# Editing a nanobody against gamma-carboxymuconolactone decarboxylase

The starting design is a 115-residue nanobody, modelled against gamma-carboxymuconolactone decarboxylase from Liquorilactobacillus. Every structure and binding effect here comes from computation rather than experiment.

Target: MNKYENGLKIREAVIGKEASKLVSDSLADIAPILDQKTLLEFDEAKTRNILDMKQREMITITTLLTQGDTSNQLNIHIQGALNVGITRDEIIETFVHCLPYVGFPRVLNAVSVAKTVFGKNKHCE

Starting nanobody: QVQLQESGGGLVQPGGSLRLSCAASGSLSNLLRIGWYRQPPGKQREWVATINPGGNPDYADSVKGRFAISRDNAKNTVYLQMNDLKPEDTAVYYCNALSLGSDSWGQGTQVTVSS

Numbering runs sequentially along each chain, with no antibody scheme. All three binder CDR loops reach the target. In CDR1, L32 rests on target I10, A13 and M53, while R33 sits near the like charge of target K9. In CDR2, N52, P53 and N56 touch target N83, V84 and C124 respectively, and G54 makes a backbone hydrogen bond with target N83. In CDR3, L100 lies against target I10, A45 and M53, L98 leans on target K9, and D103 forms a salt bridge with that lysine.

Each design is built from the running best, initially this one, and compared with it.

1. P53->S in CDR2 is predicted to diminish binding. The proline rested on target V84, and the serine design has no reliable pose. A polar hydroxyl may be a poor neighbour for valine. The edit is dropped.

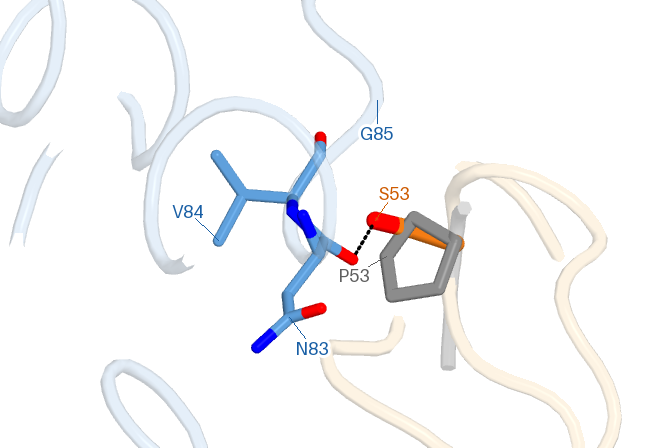
P53->S near target N83, V84 and G85, with the old side chain gray, the new one orange and target residues blue. Dashes in these pictures mark polar contacts in a single prediction; only those that persist from model to model count as bonds in the text.

2. L32->V/N56->S/L100->R, one edit in each CDR, is expected to reduce affinity. The model cannot place this design with confidence. Shortening one leucine and charging the other could spoil their hydrophobic contact with target I10 and M53, though the edit beside target C124 may also contribute. None is kept.

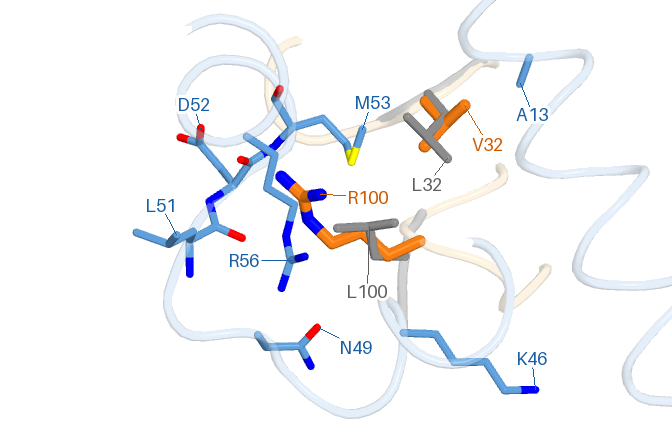
L100->R and L32->V, overlaid on the earlier design's pose, near target A13, K46, M53 and R56.

3. R33->A/N56->Y/D58->E, in CDR1 and CDR2, is predicted to boost binding. Alanine removes the positive charge near target K9. Y56 keeps the contact with target C124 and extends its ring to target L82 and N121. Where D58 had no stable contact, the longer E58 reaches target G16 and K17, hydrogen bonding to the lysine's backbone. Binder framework residue W47 also meets that lysine. Any of the three edits could be helping, and together they make the new running best.

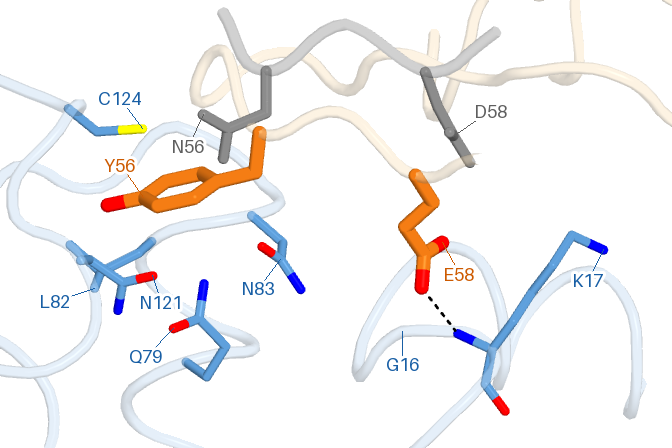
N56->Y and D58->E among target G16, K17, L82, N121 and C124.

4. With P53->A in CDR2, affinity is expected to be enhanced. Alanine still touches target V84 and adds a backbone hydrogen bond with target N83. Unlike proline, it has a backbone NH to offer. Serine has one too, so its result on the earlier background suggests that staying nonpolar also matters. A53 joins the running best.

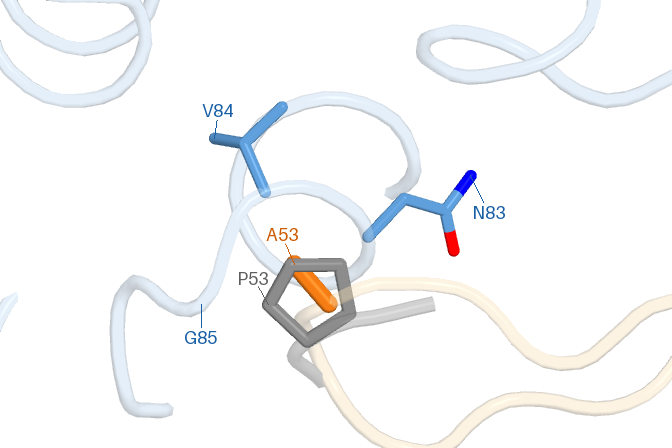
P53->A beside target N83, V84 and G85.

5. P57->L/L98->D/L100->Y, in CDR2 and CDR3, is predicted to diminish binding sharply. L57 finds target C124, which the proline did not steadily reach, but D98 only grazes target K9 and A13. Y100 trades target I10 and A45 for K46 and a hydrogen bond to target R56. Binder L32 also loses target I10, and binder E58 gains a backbone hydrogen bond to target E18 while nearing its like charge. Lost hydrophobic packing in CDR3 is a plausible cause. The set is discarded.

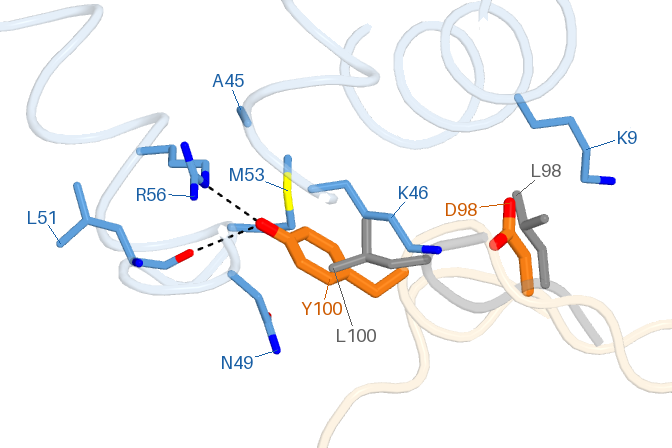
L100->Y and L98->D near target K9, A45, K46, M53 and R56.

6. A large reduction in affinity is expected from L100->F alone. The CDR3 ring keeps target A45 and M53 and adds K46 and N49, but both it and binder L32 lose target I10. Leucine's branched shape may suit this patch better than a flat ring, and it stays.

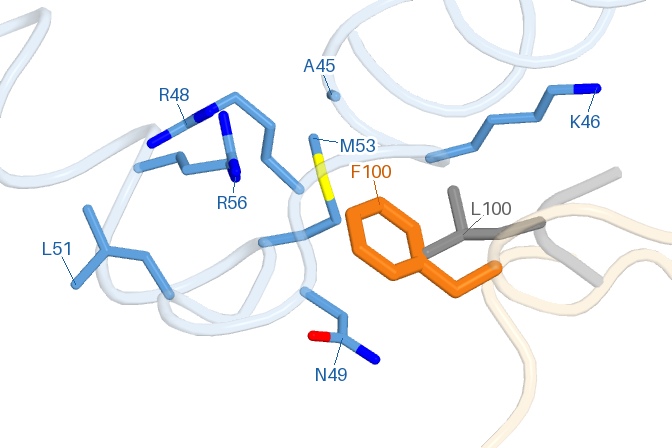
L100->F among target A45, K46, N49 and M53.

7. A33->M/Y56->F/L100->F, spread over all three CDRs, is predicted to diminish binding. M33 presses on target K9 and A13, where alanine hardly touched, and F56 keeps the tyrosine's partners. F100 shifts toward target K46 and R56, and it and binder L32 again lose target I10. The drop is smaller than with L100->F alone, so the other edits may compensate in part. The running best stands.

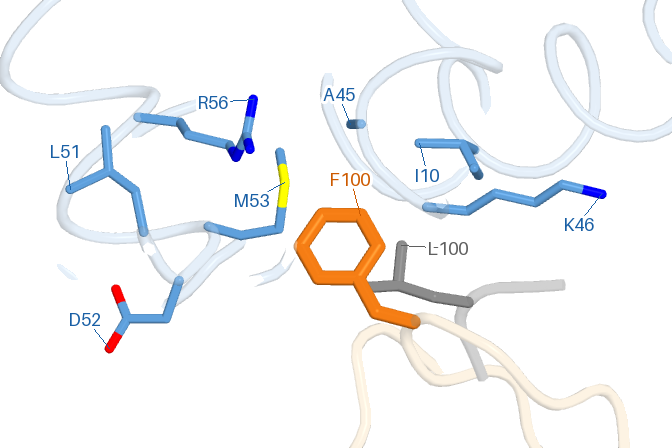
L100->F near target I10, A45, K46, M53 and R56.

8. L32->I in CDR1 is expected to reduce affinity greatly. Isoleucine keeps target A13 but swaps target I10 for M53. Binder L100 also loses target I10, while binder L98 picks it up. Branching nearer the backbone may disturb how these side chains fit together, although the contacts hardly explain so large an effect. Leucine is retained.

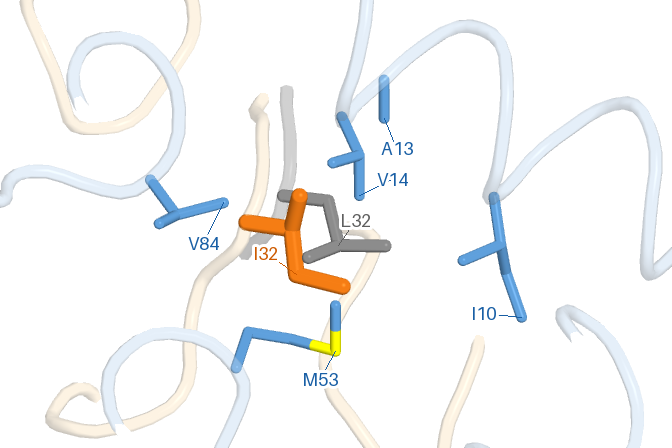
L32->I beside target I10, A13 and M53.

9. N52->Y/P57->L/S102->Y, in CDR2 and CDR3, is predicted to boost binding strongly. Y52 gives up a hydrogen bond to target N83 but still touches it, spreads onto target A13 and G16, and bonds to the backbone of target K17. L57 lies along target H123, C124 and E125, with a backbone hydrogen bond to H123 that proline could not donate. Y102 makes no lasting contact.

Binder L32 loses target I10, but new hydrogen bonds join binder Y37 to target K17, binder G55 to the backbone of target E125, and binder E58 to that of target E18. The contacts point to the CDR2 edits, though neither is tested alone. All three enter the running best.

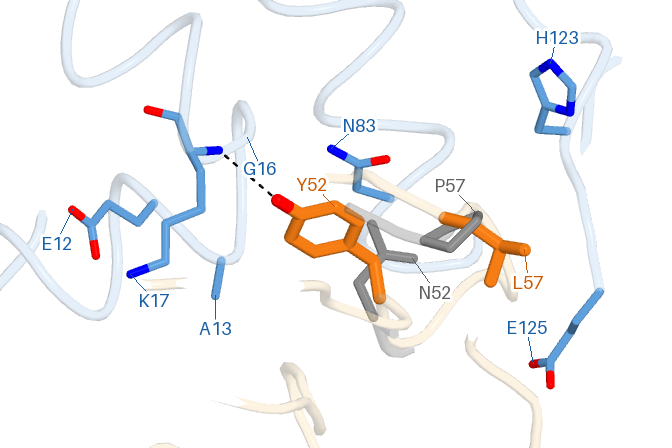
N52->Y and P57->L near target A13, G16, K17, N83, H123 and E125.

10. L32->F/G54->M/G55->I, in CDR1 and CDR2, is expected to reduce affinity steeply. No dependable pose emerges. The glycines made backbone hydrogen bonds with target N83 and E125, and bulky replacements may not allow the same turn. The ring at binder position 32 could also crowd target A13 and M53. These edits are dropped.

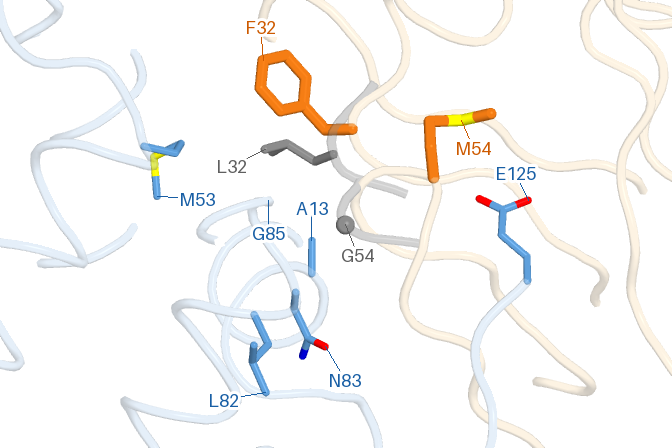
L32->F and G54->M, overlaid on the earlier design's pose, near target A13, M53, N83 and E125.

11. For Y56->Q/E58->W/D103->Q, in CDR2 and CDR3, binding is predicted to diminish greatly. The pose is uncertain, so new contacts cannot be read. The edits remove the ring on target L82, the carboxylate at target K17 and E18, and the charge paired with target K9. Any could matter, and none is kept.

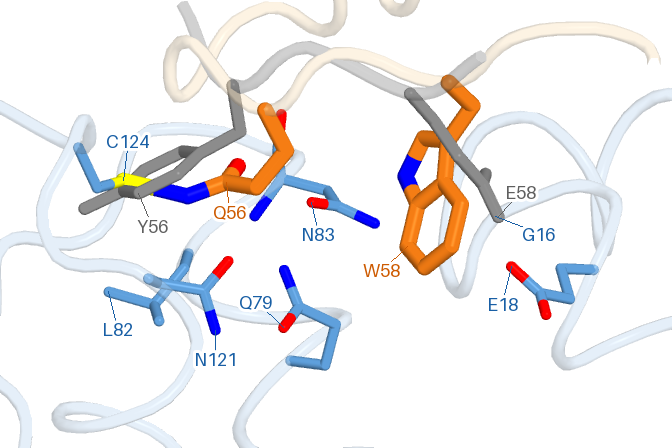
Y56->Q and E58->W near target G16, E18, L82, N121 and C124.

12. Y52->V/G54->Y/G55->N, all in CDR2, is expected to reduce affinity substantially. Again the binder cannot be placed reliably. Valine lacks the reach and hydroxyl that tyrosine used at target K17, and replacing both glycines may distort the backbone facing target N83 and E125. The running best is unchanged.

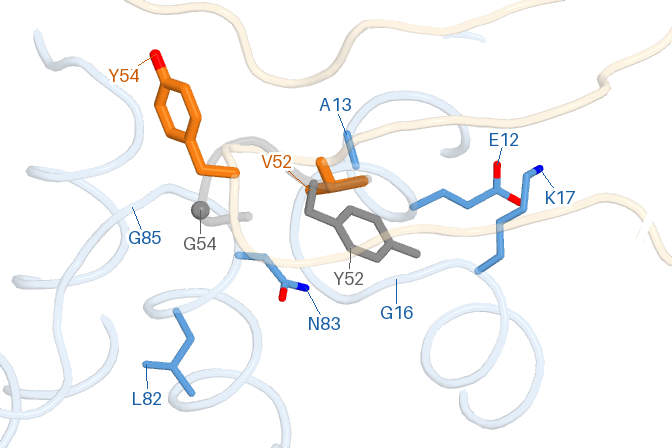
Y52->V and G54->Y near target A13, G16, K17 and N83.

13. L100->F in CDR3, now on the updated running best, is predicted to diminish binding sharply. This time the ring keeps target I10, A45 and M53 and adds K46. The contacts do not explain the drop, and losing target I10 cannot be the whole story for phenylalanine. A poorer shape fit remains plausible. L100 stays.

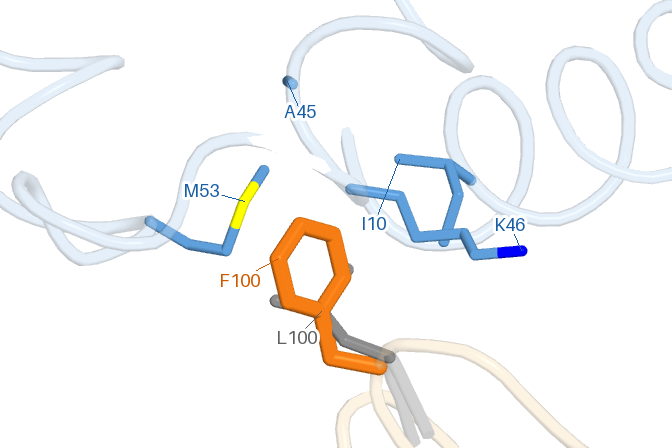
L100->F against target I10, A45, K46 and M53.

14. E58->Q in CDR2 is expected to reduce affinity greatly. Glutamine keeps the hydrogen bond to the backbone of target K17 but loses the one to target E18. Binder G55 and L57 also lose their backbone bonds to target E125 and H123. A carboxylate, with two accepting oxygens, may anchor the loop better than an amide of similar size. Glutamate is retained.

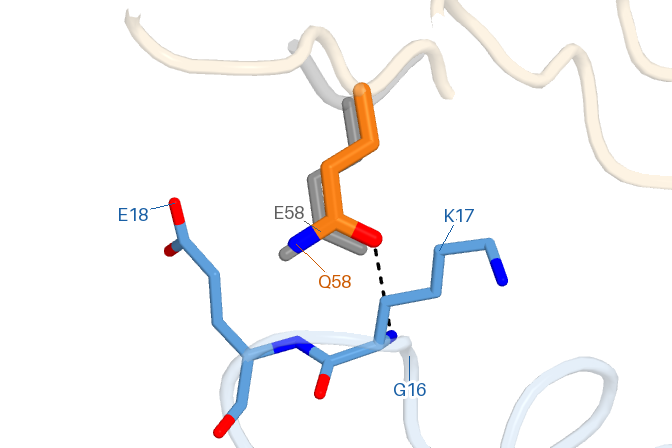
E58->Q beside target G16, K17 and E18.

15. Y52->N/L57->P/E58->D restores three starting residues in CDR2 and is predicted to diminish binding heavily. N52 regains its hydrogen bond to target N83 but leaves target A13, G16 and K17. P57 lets go of the target's tail, and D58 only brushes target K17. Binder Y37 and G55 lose their hydrogen bonds too. Since aspartate keeps the charge, reach probably matters at position 58, though the edits cannot be separated. The reversions are discarded.

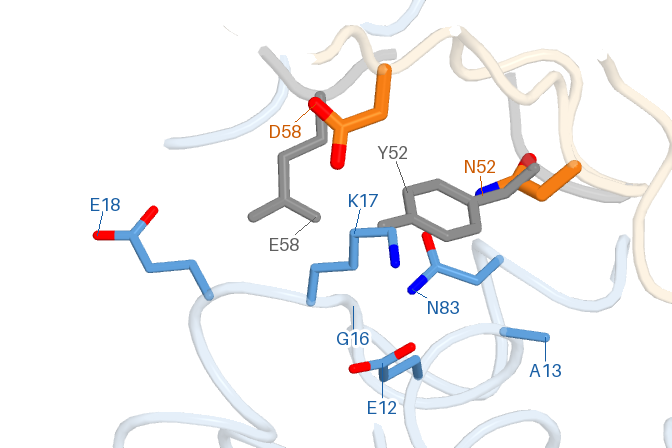
Y52->N and E58->D near target A13, G16, K17, E18 and N83.

16. D103->S in CDR3 is expected to bring a large reduction in affinity. A neutral hydrogen bond replaces the salt bridge and packing with target K9. Farther away, binder Y37 and L57 lose hydrogen bonds, and binder D61 nears the like charge of target E18. The charge pair may steady the whole pose. D103 stays.

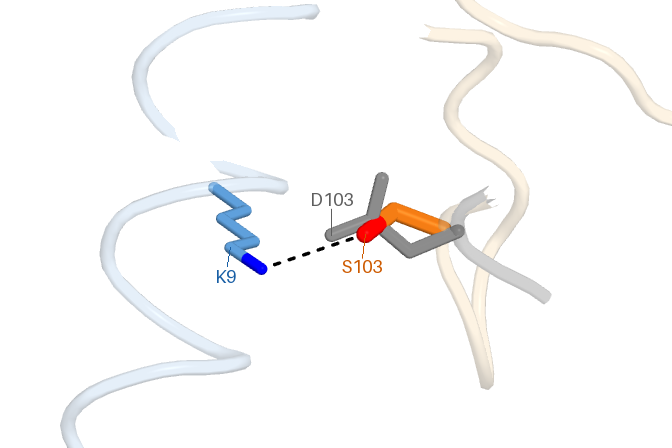
D103->S beside target K9.

17. G54->N/Y56->N/E58->D, all in CDR2, is predicted to diminish binding severely. The model finds no trustworthy pose. The design replaces the glycine at target N83, removes the ring on target L82 and shortens the acid at target K17, and each could contribute. It is set aside.

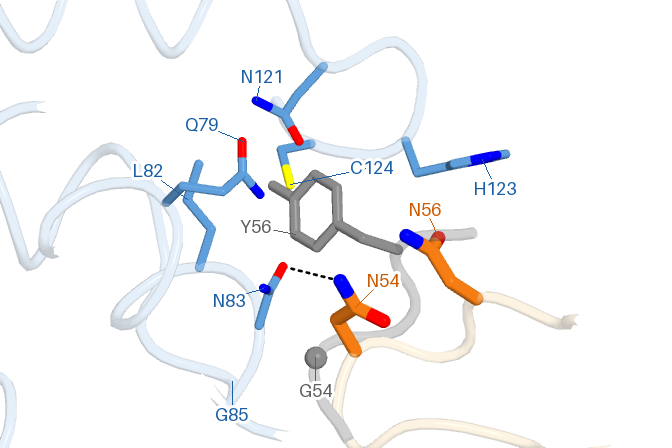
Y56->N and G54->N near target L82, N83, N121 and C124.

The best overall is design 9, which carries R33->A/N52->Y/P53->A/N56->Y/P57->L/D58->E/S102->Y. Its interface is modelled with confidence, and it is predicted to bind far more strongly than the start.

Final nanobody: QVQLQESGGGLVQPGGSLRLSCAASGSLSNLLAIGWYRQPPGKQREWVATIYAGGYLEYADSVKGRFAISRDNAKNTVYLQMNDLKPEDTAVYYCNALSLGYDSWGQGTQVTVSS

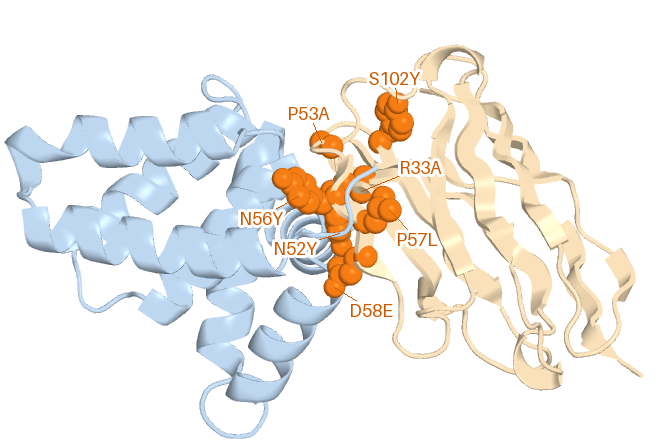
The final complex, with the target pale blue, the binder pale orange and side chains that differ from the start as orange spheres.

## What the predictions favor

CDR2 carries much of the interface. The predictions favor a small nonpolar A53 beside target V84 and an acidic E58 long enough to reach the backbone of target K17 and E18. With support only from combined edits, they also favor Y52 across target A13, G16 and N83, an aromatic residue at 56 on target L82 and C124, glycines at 54 and 55, and L57 along the target's tail. In the binder framework, Y37 and W47 meet target K17, and R71 pairs with target E125.

On the hydrophobic patch formed by target I10, A13, A45 and M53, the predictions favor leucine at binder positions 32 and 100. Target K9 is best served by the negative charge of binder D103, with L98 alongside.

The changes to avoid are rings at binder position 100, isoleucine at 32, serine at 53, neutral replacements for E58 or D103, and probably side chains on the two CDR2 glycines. Touching more target residues does not by itself improve predicted binding.